# Substitutions in a nanobody against a heavy-metal-associated domain protein

The target was a heavy-metal-associated domain-containing protein from Flavobacteriaceae.

Target sequence: MRKLATLKNFKTAEGRKIISRNLPRIKDIVILDMDVENSTITFLHANKAALERVKSDLKCLGFPICDLQDQNKKSFVSKKNQLINS

Starting nanobody, numbered sequentially along the chain: QVQLQESGGGLVQAGGSLRLSCAASGTIDGTDLMGWYRQAPGKEREFVATIDSAGRTIYADSVKGRFTISRDNAKNTVYLQMNSLKPEDTAVYYCAVIRRRFSSRGQLDDYWGQGTQVTVSS

Co-folded model of the target and the binder:
């Protein structure tokens, strides 16, 4: 299952380094993306137990989830931000 | 651009085996995931398995112990060995390349194949 999680306190590259160092230790998950600008991570989890472990570990690291959305639909082609931002 | 070509689907009796292959062409980042999803008639697409470039694997609980994903990085090809097949495994199986990004922009690009039909008769 693919999830998009919004994290509290996740606004810096230091937070990204902490999560990158620690969260991949959890079995049955893969981190797909970390977006510091939007305070989100996207990840796959193989089962409910893995999801609960992600929630628990993020809380312990200081980045608790404040919003969690399913991303099972094919929707990951983002807007072409270069045209919008330039 | 990544183009994906699945092969190996077909009709098999319950208890049988099939091996799916998916060759990717185009540019693949060494950190990208390759994997398999499936969709049964009238159901949502579901995760089956992924493998990263280091060989780390994740399986859905429904296929653990029966399916094995493997990857040939030199050929950008992923395989799914399906053993002990059940009628519940009947679905269209899609190969996917999932780009991993740790950028502040948060862009994710998924590439999907056309799908290959797997039918398991009782």
């Amino acid at each position: 299952m693919r999830k998009l999680a919004t994290l509290k306190n996740f606004k810096t590259a230091e937070g990204r380094k902490i999560i990158s160092r620690n969260l991949p230790r959890i079995k049955d998950i893969v981190i797909l993306d970390m977006d510091v600008e939007n305070s989100t991570i996207t990840f796959l989890h193989a089962n409910k137990a893995a999801l609960e472990r992600v929630k628990s570990d993020l809380k312990c690291l200081g980045f608790p989830i404040c919003d969690l959305q399913d991303q099972n639909k094919k929707s990951f082609v983002s807007k072409k931000n270069q045209l919008i931002n330039s | 651009q990544v183009q994906l070509q699945e092969s190996g689907g077909g009709l098999v009796q319950a208890g049988g085996s099939l091996r799916l292959s998916c060759a990717a062409s185009g540019t693949i980042d060494g950190t990208d995931l390759m994997g398999w999803y499936r969709q049964a008639p009238g159901k949502e697409r579901e995760f089956v398995a992924t493998i990263d470039s280091a060989g780390r694997t994740i399986y859905a609980d429904s296929v653990k112990g029966r399916f094995t994903i493997s990857r040939d990085n030199a050929k950008n090809t992923v395989y799914l060995q399906m053993n002990s097949l059940k009628p519940e495994d009947t679905a269209v199986y899609y190969c996917a390349v999932i780009r991993r990004r740790f950028s502040s922009r948060g862009q994710l690009d998924d590439y999907w194949g056309q799908g290959t039909q797997v039918t398991v008769s009782s």

All structures and binding outcomes here were computed rather than measured.

## Trial 1

F102L+S103G left predicted binding essentially unchanged. Both substitutions shrank side chains in the binder's CDR3 loop, but neither version could be placed reliably on the target, leaving no contacts to compare. The starting nanobody remained the parent sequence.

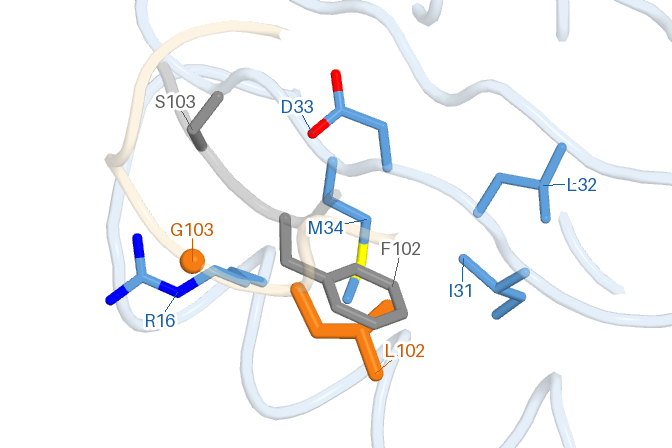
F102L+S103G is shown with old side chains in gray, new ones in orange and target Arg16 and Ile31 to Met34 in blue. Throughout, dashed lines are the polar contacts of just the one model drawn; some don't hold up in repeat predictions, and the text doesn't count them.

## Trial 2

I58L+S104G+R105E+Q107S reduced predicted binding. It moved a side-chain branch in CDR2 and altered three CDR3 residues, reversing one charge. With placement still uncertain, contacts could not explain the decline.

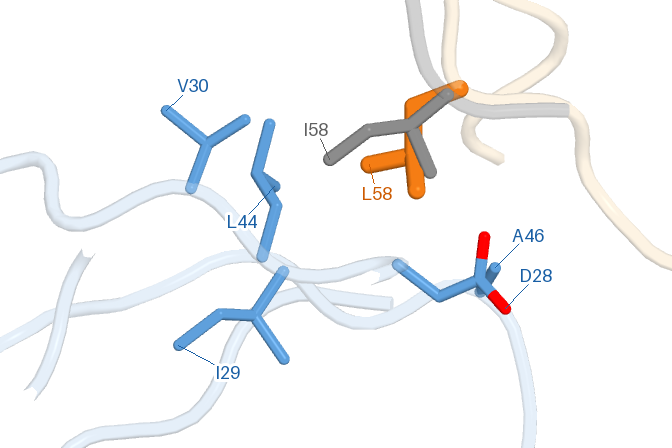
I58L is shown with target Asp28, Ile29, Val30 and Leu44.

## Trial 3

T50F+F102L improved predicted binding and became the parent sequence. The binder now had a defined position: its Leu102 lay against the hydrophobic target residues Ile31 and Met34 and made a backbone hydrogen bond to target Arg16. Phe50, in CDR2, only grazed target Leu44. Since F102L had brought no gain alongside S103G, Phe50 may have mattered, alone or together with Leu102.

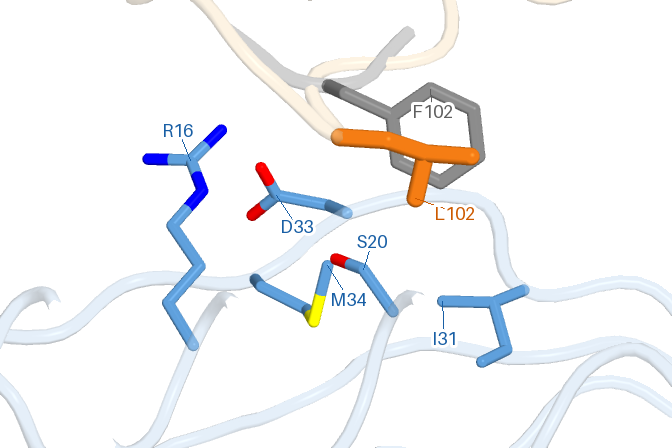
F102L is shown with target Arg16, Ile31 and Met34.

## Trial 4

G30I+F50T+I58L+S104P was predicted to bind far more weakly, and no dependable placement remained. In the parent sequence, Ile58 had rested against target Asp28, Ile29, Val30, Leu44 and His45, while the other three residues made little or no contact. Undoing Phe50 was a plausible cause, though not an isolated one.

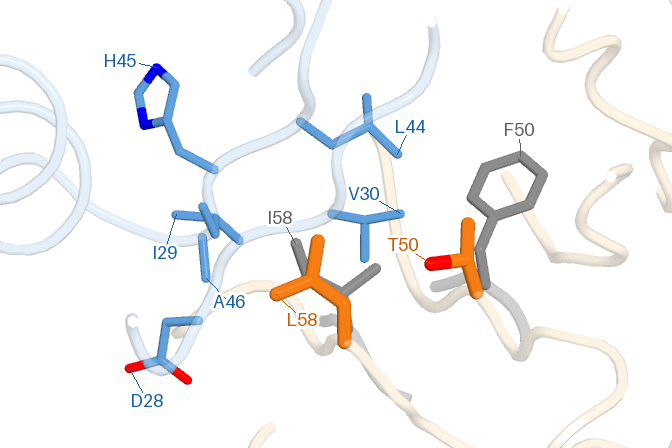
F50T+I58L is shown with target Asp28 to Val30, Leu44 and His45.

## Trial 5

F50W+I58L+R100W+S103Q was computed to be strongly unfavorable. Binder Arg100 had hydrogen-bonded to the backbone of target Ile31 and leaned on target Leu32. The variant had no settled position, perhaps because that bond was lost or two bulky tryptophans fitted poorly.

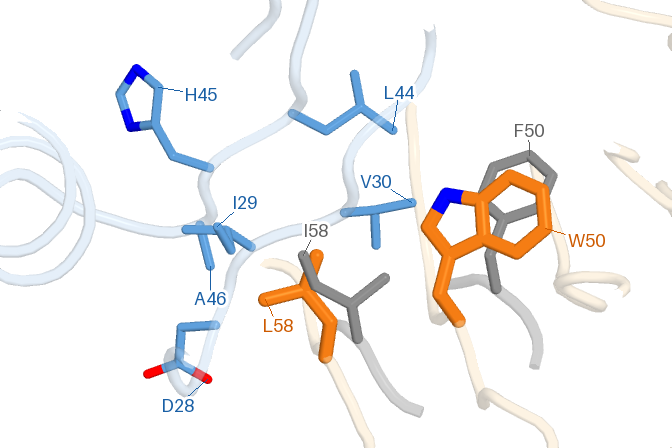
F50W+I58L is shown with target Asp28 to Val30, Leu44 and His45.

## Trial 6

With F50V+D110Y, predicted binding was much weaker. The pair removed the binder's aromatic ring near target Leu44 and the negative charge through which binder Asp110 formed a salt bridge with target Arg2. Either loss might explain why the complex became uncertain.

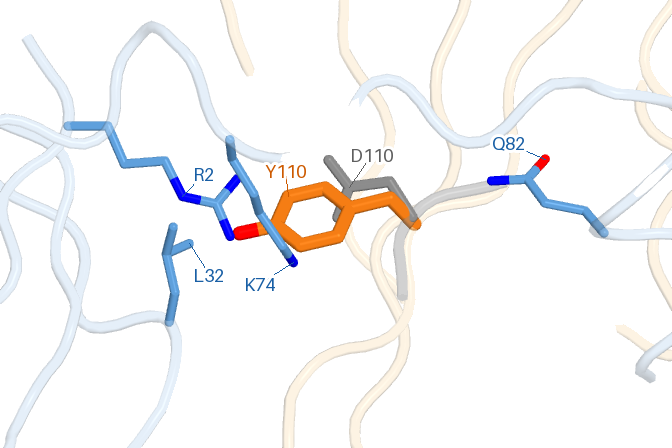
D110Y is overlaid on the parent's pose, with target Arg2, Leu32, Lys74 and Gln82.

## Trial 7

R56M+R101L weakened predicted binding. The binder shifted, its Met56 meeting target Val30 where Arg56 had only brushed target Pro24, and its Leu108 reaching target Leu32. However, binder Arg101 had made a backbone hydrogen bond with target Leu32 and a salt bridge with target Asp33, and leucine scarcely reached either. The added hydrophobic contact apparently did not repay those losses.

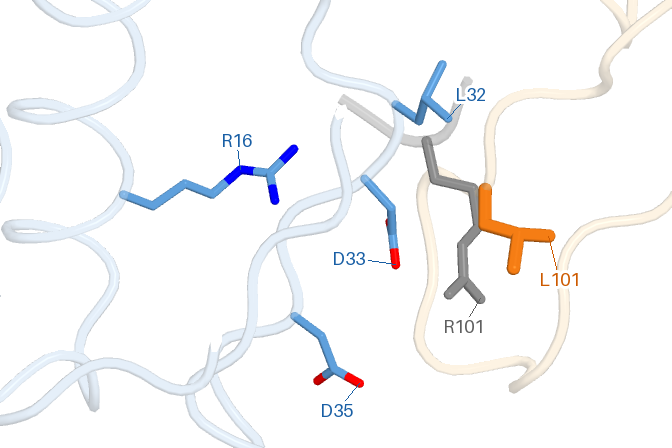
R101L is shown with target Leu32, Asp33 and Asp35.

## Trial 8

R100S+R105L was computed to be unfavorable, and the binder's placement became unclear. Its Arg105 had made no lasting contact, so the likelier cause was shortening Arg100, whose long side chain had lain beside target Ile31 and Leu32.

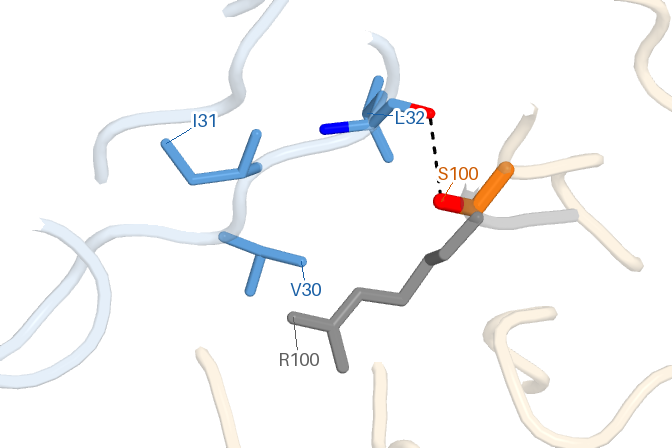
R100S is shown with target Val30, Ile31 and Leu32.

## Trial 9

Predicted binding was reduced by R56Y+L102W. Tryptophan may have been too large for the spot that binder Leu102 occupied against target Ile31 and Met34. Without a reliable model of the complex, though, the new CDR2 tyrosine could not be excluded.

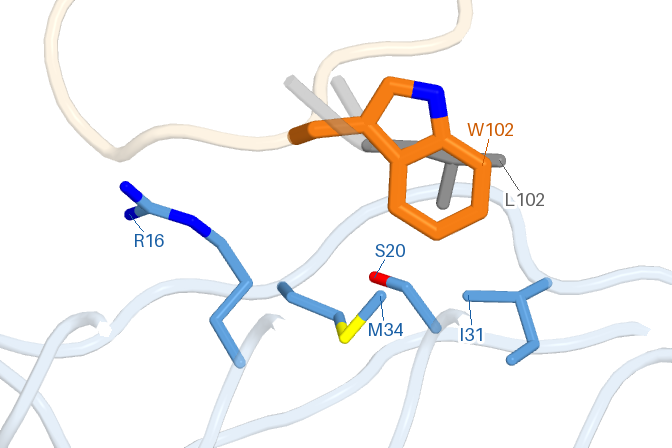
L102W is shown with target Arg16, Ser20, Ile31 and Met34.

## Trial 10

I58L+R101S+S103A+Y111P was predicted to bind more weakly, with no clear docking position. Serine could not reproduce the salt bridge from binder Arg101 to target Asp33, echoing trial 7. Proline might also have distorted CDR3, even though Tyr111 had no persistent target contact.

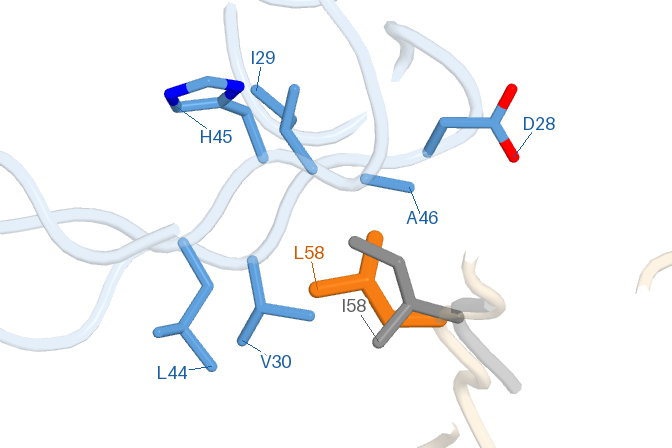
I58L is shown with target Asp28 to Val30 and Leu44 to Ala46.

## Trial 11

I58L+D109R was predicted to bind far more tightly and became the parent sequence. Binder Leu58 kept the contacts with target Asp28, Ile29, Val30 and Leu44 but not His45. Binder Asp109 had skimmed target Val77, whereas Arg109 had no consistent partner.

The gains lay elsewhere: binder Phe50 settled against target Leu44, binder Arg101 added a salt bridge to target Asp35, and binder Leu108 met target Leu32. This suggested an indirect improvement in fit. I58L had appeared in four losing combinations, but neither substitution was tested alone.

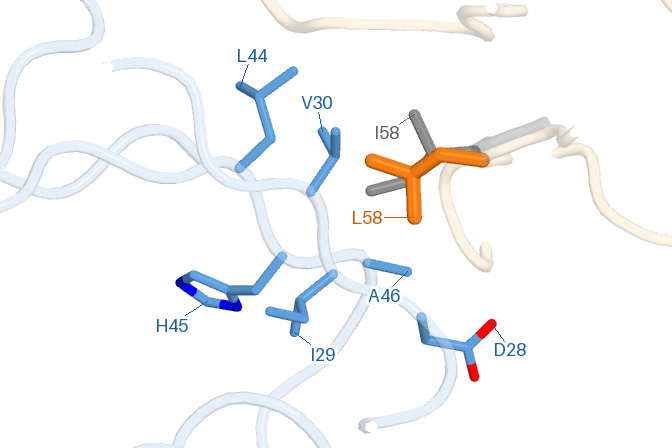
I58L is shown with target Asp28 to Val30, Leu44 and His45.

## Trial 12

F50W+L102I+S104T+L108I sharply reduced predicted binding and left the complex unresolved. It altered three binder packing residues: Phe50 against target Leu44, Leu102 against target Ile31 and Met34, and Leu108 against target Leu32, Asp33 and Thr42. All three stayed hydrophobic, suggesting that shape mattered too.

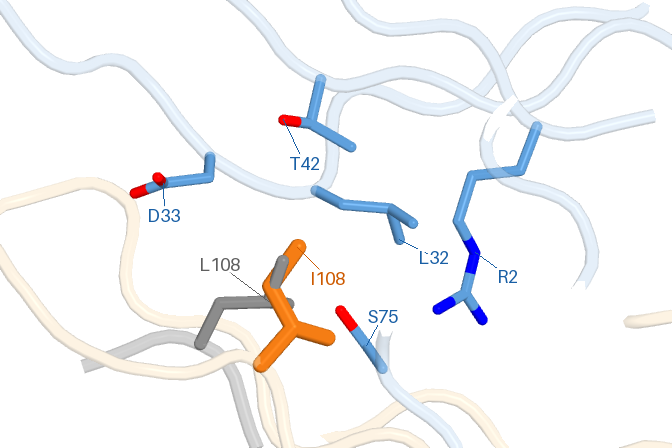
L108I is shown with target Leu32, Asp33 and Thr42.

## Trial 13

I98D+Y111Q was computed to be highly unfavorable, with no trustworthy placement. Ile98, in CDR3, had contacted target Leu32, while binder Tyr111 lacked a regular partner. Putting a charge against that hydrophobic leucine was the more likely problem, because a carboxylate is costly to remove from water.

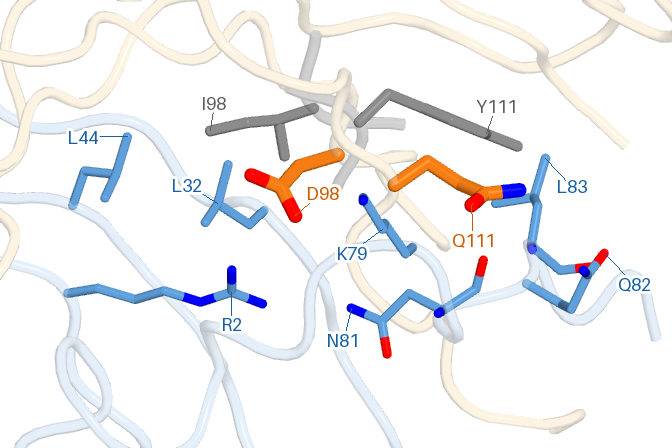
I98D+Y111Q is shown with target Arg2, Leu32, Leu44 and Leu83.

## Trial 14

With T31N+S103G+S104P+R105E, predicted binding was stronger, and this variant became the parent sequence. Binder Pro104 pressed against target Arg16, which serine had only brushed. Binder position 103 kept its faint contacts, while 31 and 105 still had no steady ones. Proline may have helped by packing or by stiffening CDR3, but its contribution was not isolated.

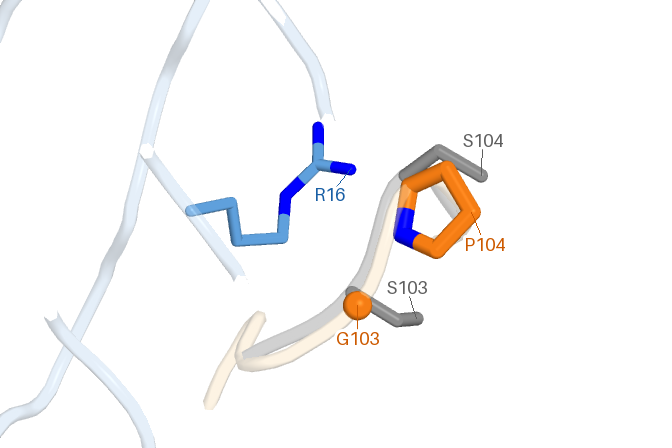
S103G+S104P is shown with target Arg16.

## Trial 15

Y59V+R101L+L102I+L108F made predicted binding much weaker, and the binder lost its defined position. Its Arg101 had formed backbone hydrogen bonds with target Leu32 and Met34 and salt bridges with target Asp33 and Asp35. Removing that charge while reshaping two packing leucines probably mattered more than replacing binder Tyr59, which hardly reached target Ala46.

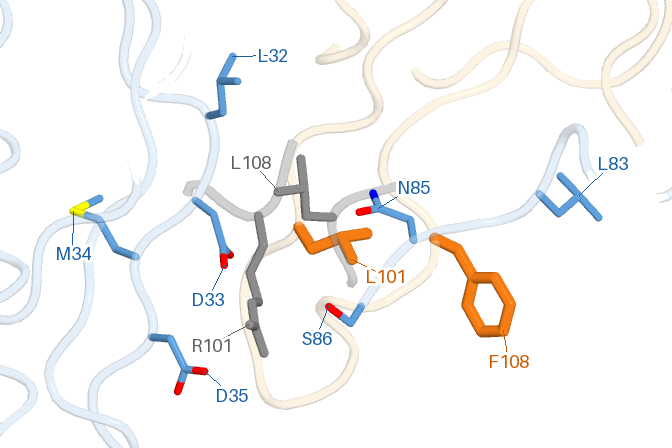
R101L+L108F is overlaid on the parent's pose, with target Leu32 to Asp35.

## Trial 16

Y59K+R100W was predicted to bind far more weakly, and no reliable complex emerged. Given the marginal contact of binder Tyr59, suspicion fell on losing the hydrogen bond from binder Arg100 to target Ile31. Every replacement of Arg100 had fared poorly, although always in company.

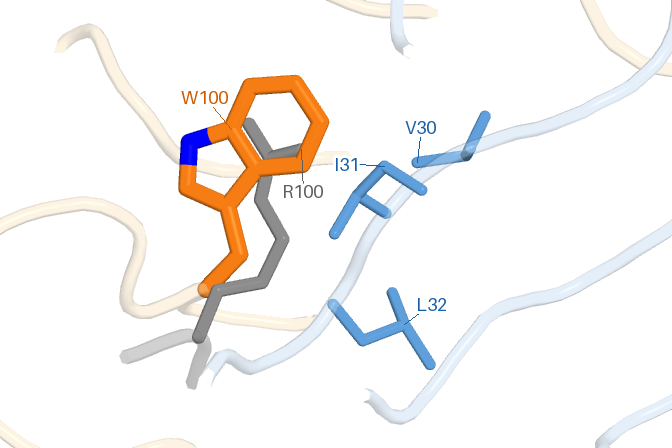
R100W is shown with target Val30, Ile31 and Leu32.

## Trial 17

L102F+Y111R greatly reduced predicted binding. Binder Phe102 still met target Ile31 and Met34 and added a backbone hydrogen bond to target Arg16, while binder Arg45 reached target Phe76. However, the binder lost the packing that Tyr111 had by then acquired with target Leu83, the Arg100 hydrogen bond to target Ile31, and the Arg101 packing against target Asp35. Those losses across CDR3 seemed to outweigh the gains.

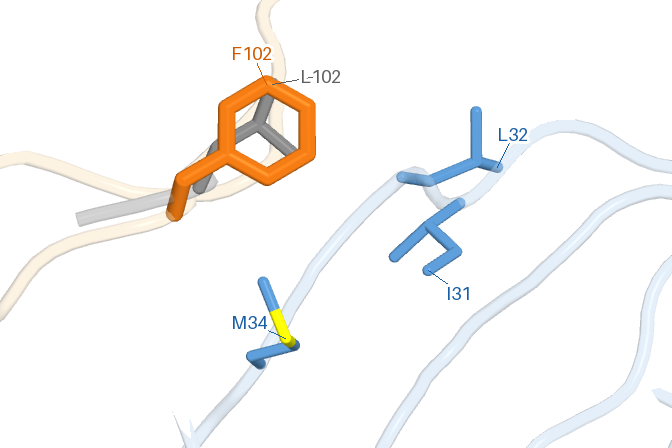
L102F is shown with target Ile31, Leu32 and Met34.

## Trial 18

G30R+F50T was computed to be strongly unfavorable. Position 30, in CDR1, had no stable target contact either way, but binder Thr50 only grazed target Leu44, where the larger phenylalanine had packed. Framework residues Tyr37 and Phe47 also lost contacts with target Arg2 and His45, respectively, although binder Leu58 gained target Ala46. The Phe50 ring may therefore have helped seat the neighboring framework.

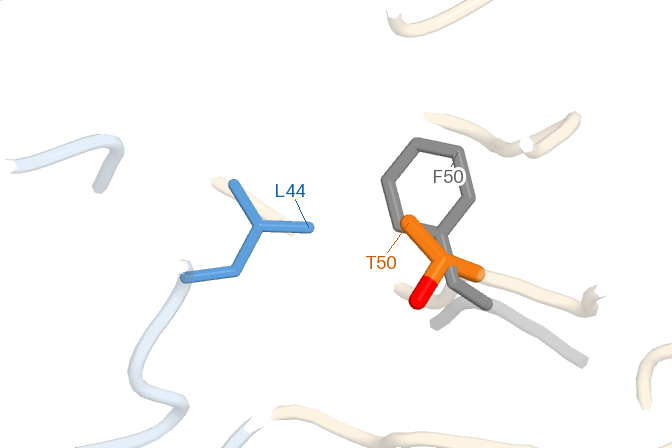
F50T is shown with target Leu44.

## The final design and what the target favors

The best design came from trial 14 and was predicted to bind far more tightly than the start. It carried T31N+T50F+I58L+F102L+S103G+S104P+R105E+D109R.

Final sequence: QVQLQESGGGLVQAGGSLRLSCAASGTIDGNDLMGWYRQAPGKEREFVAFIDSAGRTLYADSVKGRFTISRDNAKNTVYLQMNSLKPEDTAVYYCAVIRRRLGPEGQLRDYWGQGTQVTVSS

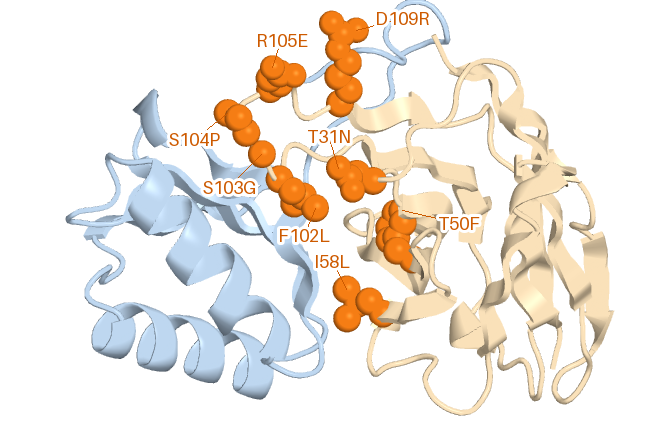
The final complex is shown with the target in pale blue, the binder in pale orange and side chains that differ from the start as orange spheres.

The predictions favored hydrophobic side chains of particular shapes: Phe50 against target Leu44, Leu58 against target Asp28 to Val30, Ile98 and Leu108 against target Leu32, Leu102 against target Ile31 and Met34, and Pro104 against target Arg16.

Around these, they favored matched polar groups: Arg100 for the backbone of target Ile31, Arg101 for target Asp33 and Asp35, and Asp110 for target Arg2. Framework Glu44 and Lys64 added salt bridges to target Lys73 and Asp28, while binder Arg109 and Tyr111 ended up against target Asn85 and Leu83.

The predictions disfavored binders that replaced Arg100, Arg101 or Asp110, put a charge at 98, used a small residue or tryptophan at 50, or exchanged leucine at 102 or 108 for isoleucine or an aromatic residue. Because every trial combined substitutions, these preferences at single positions remain inferences.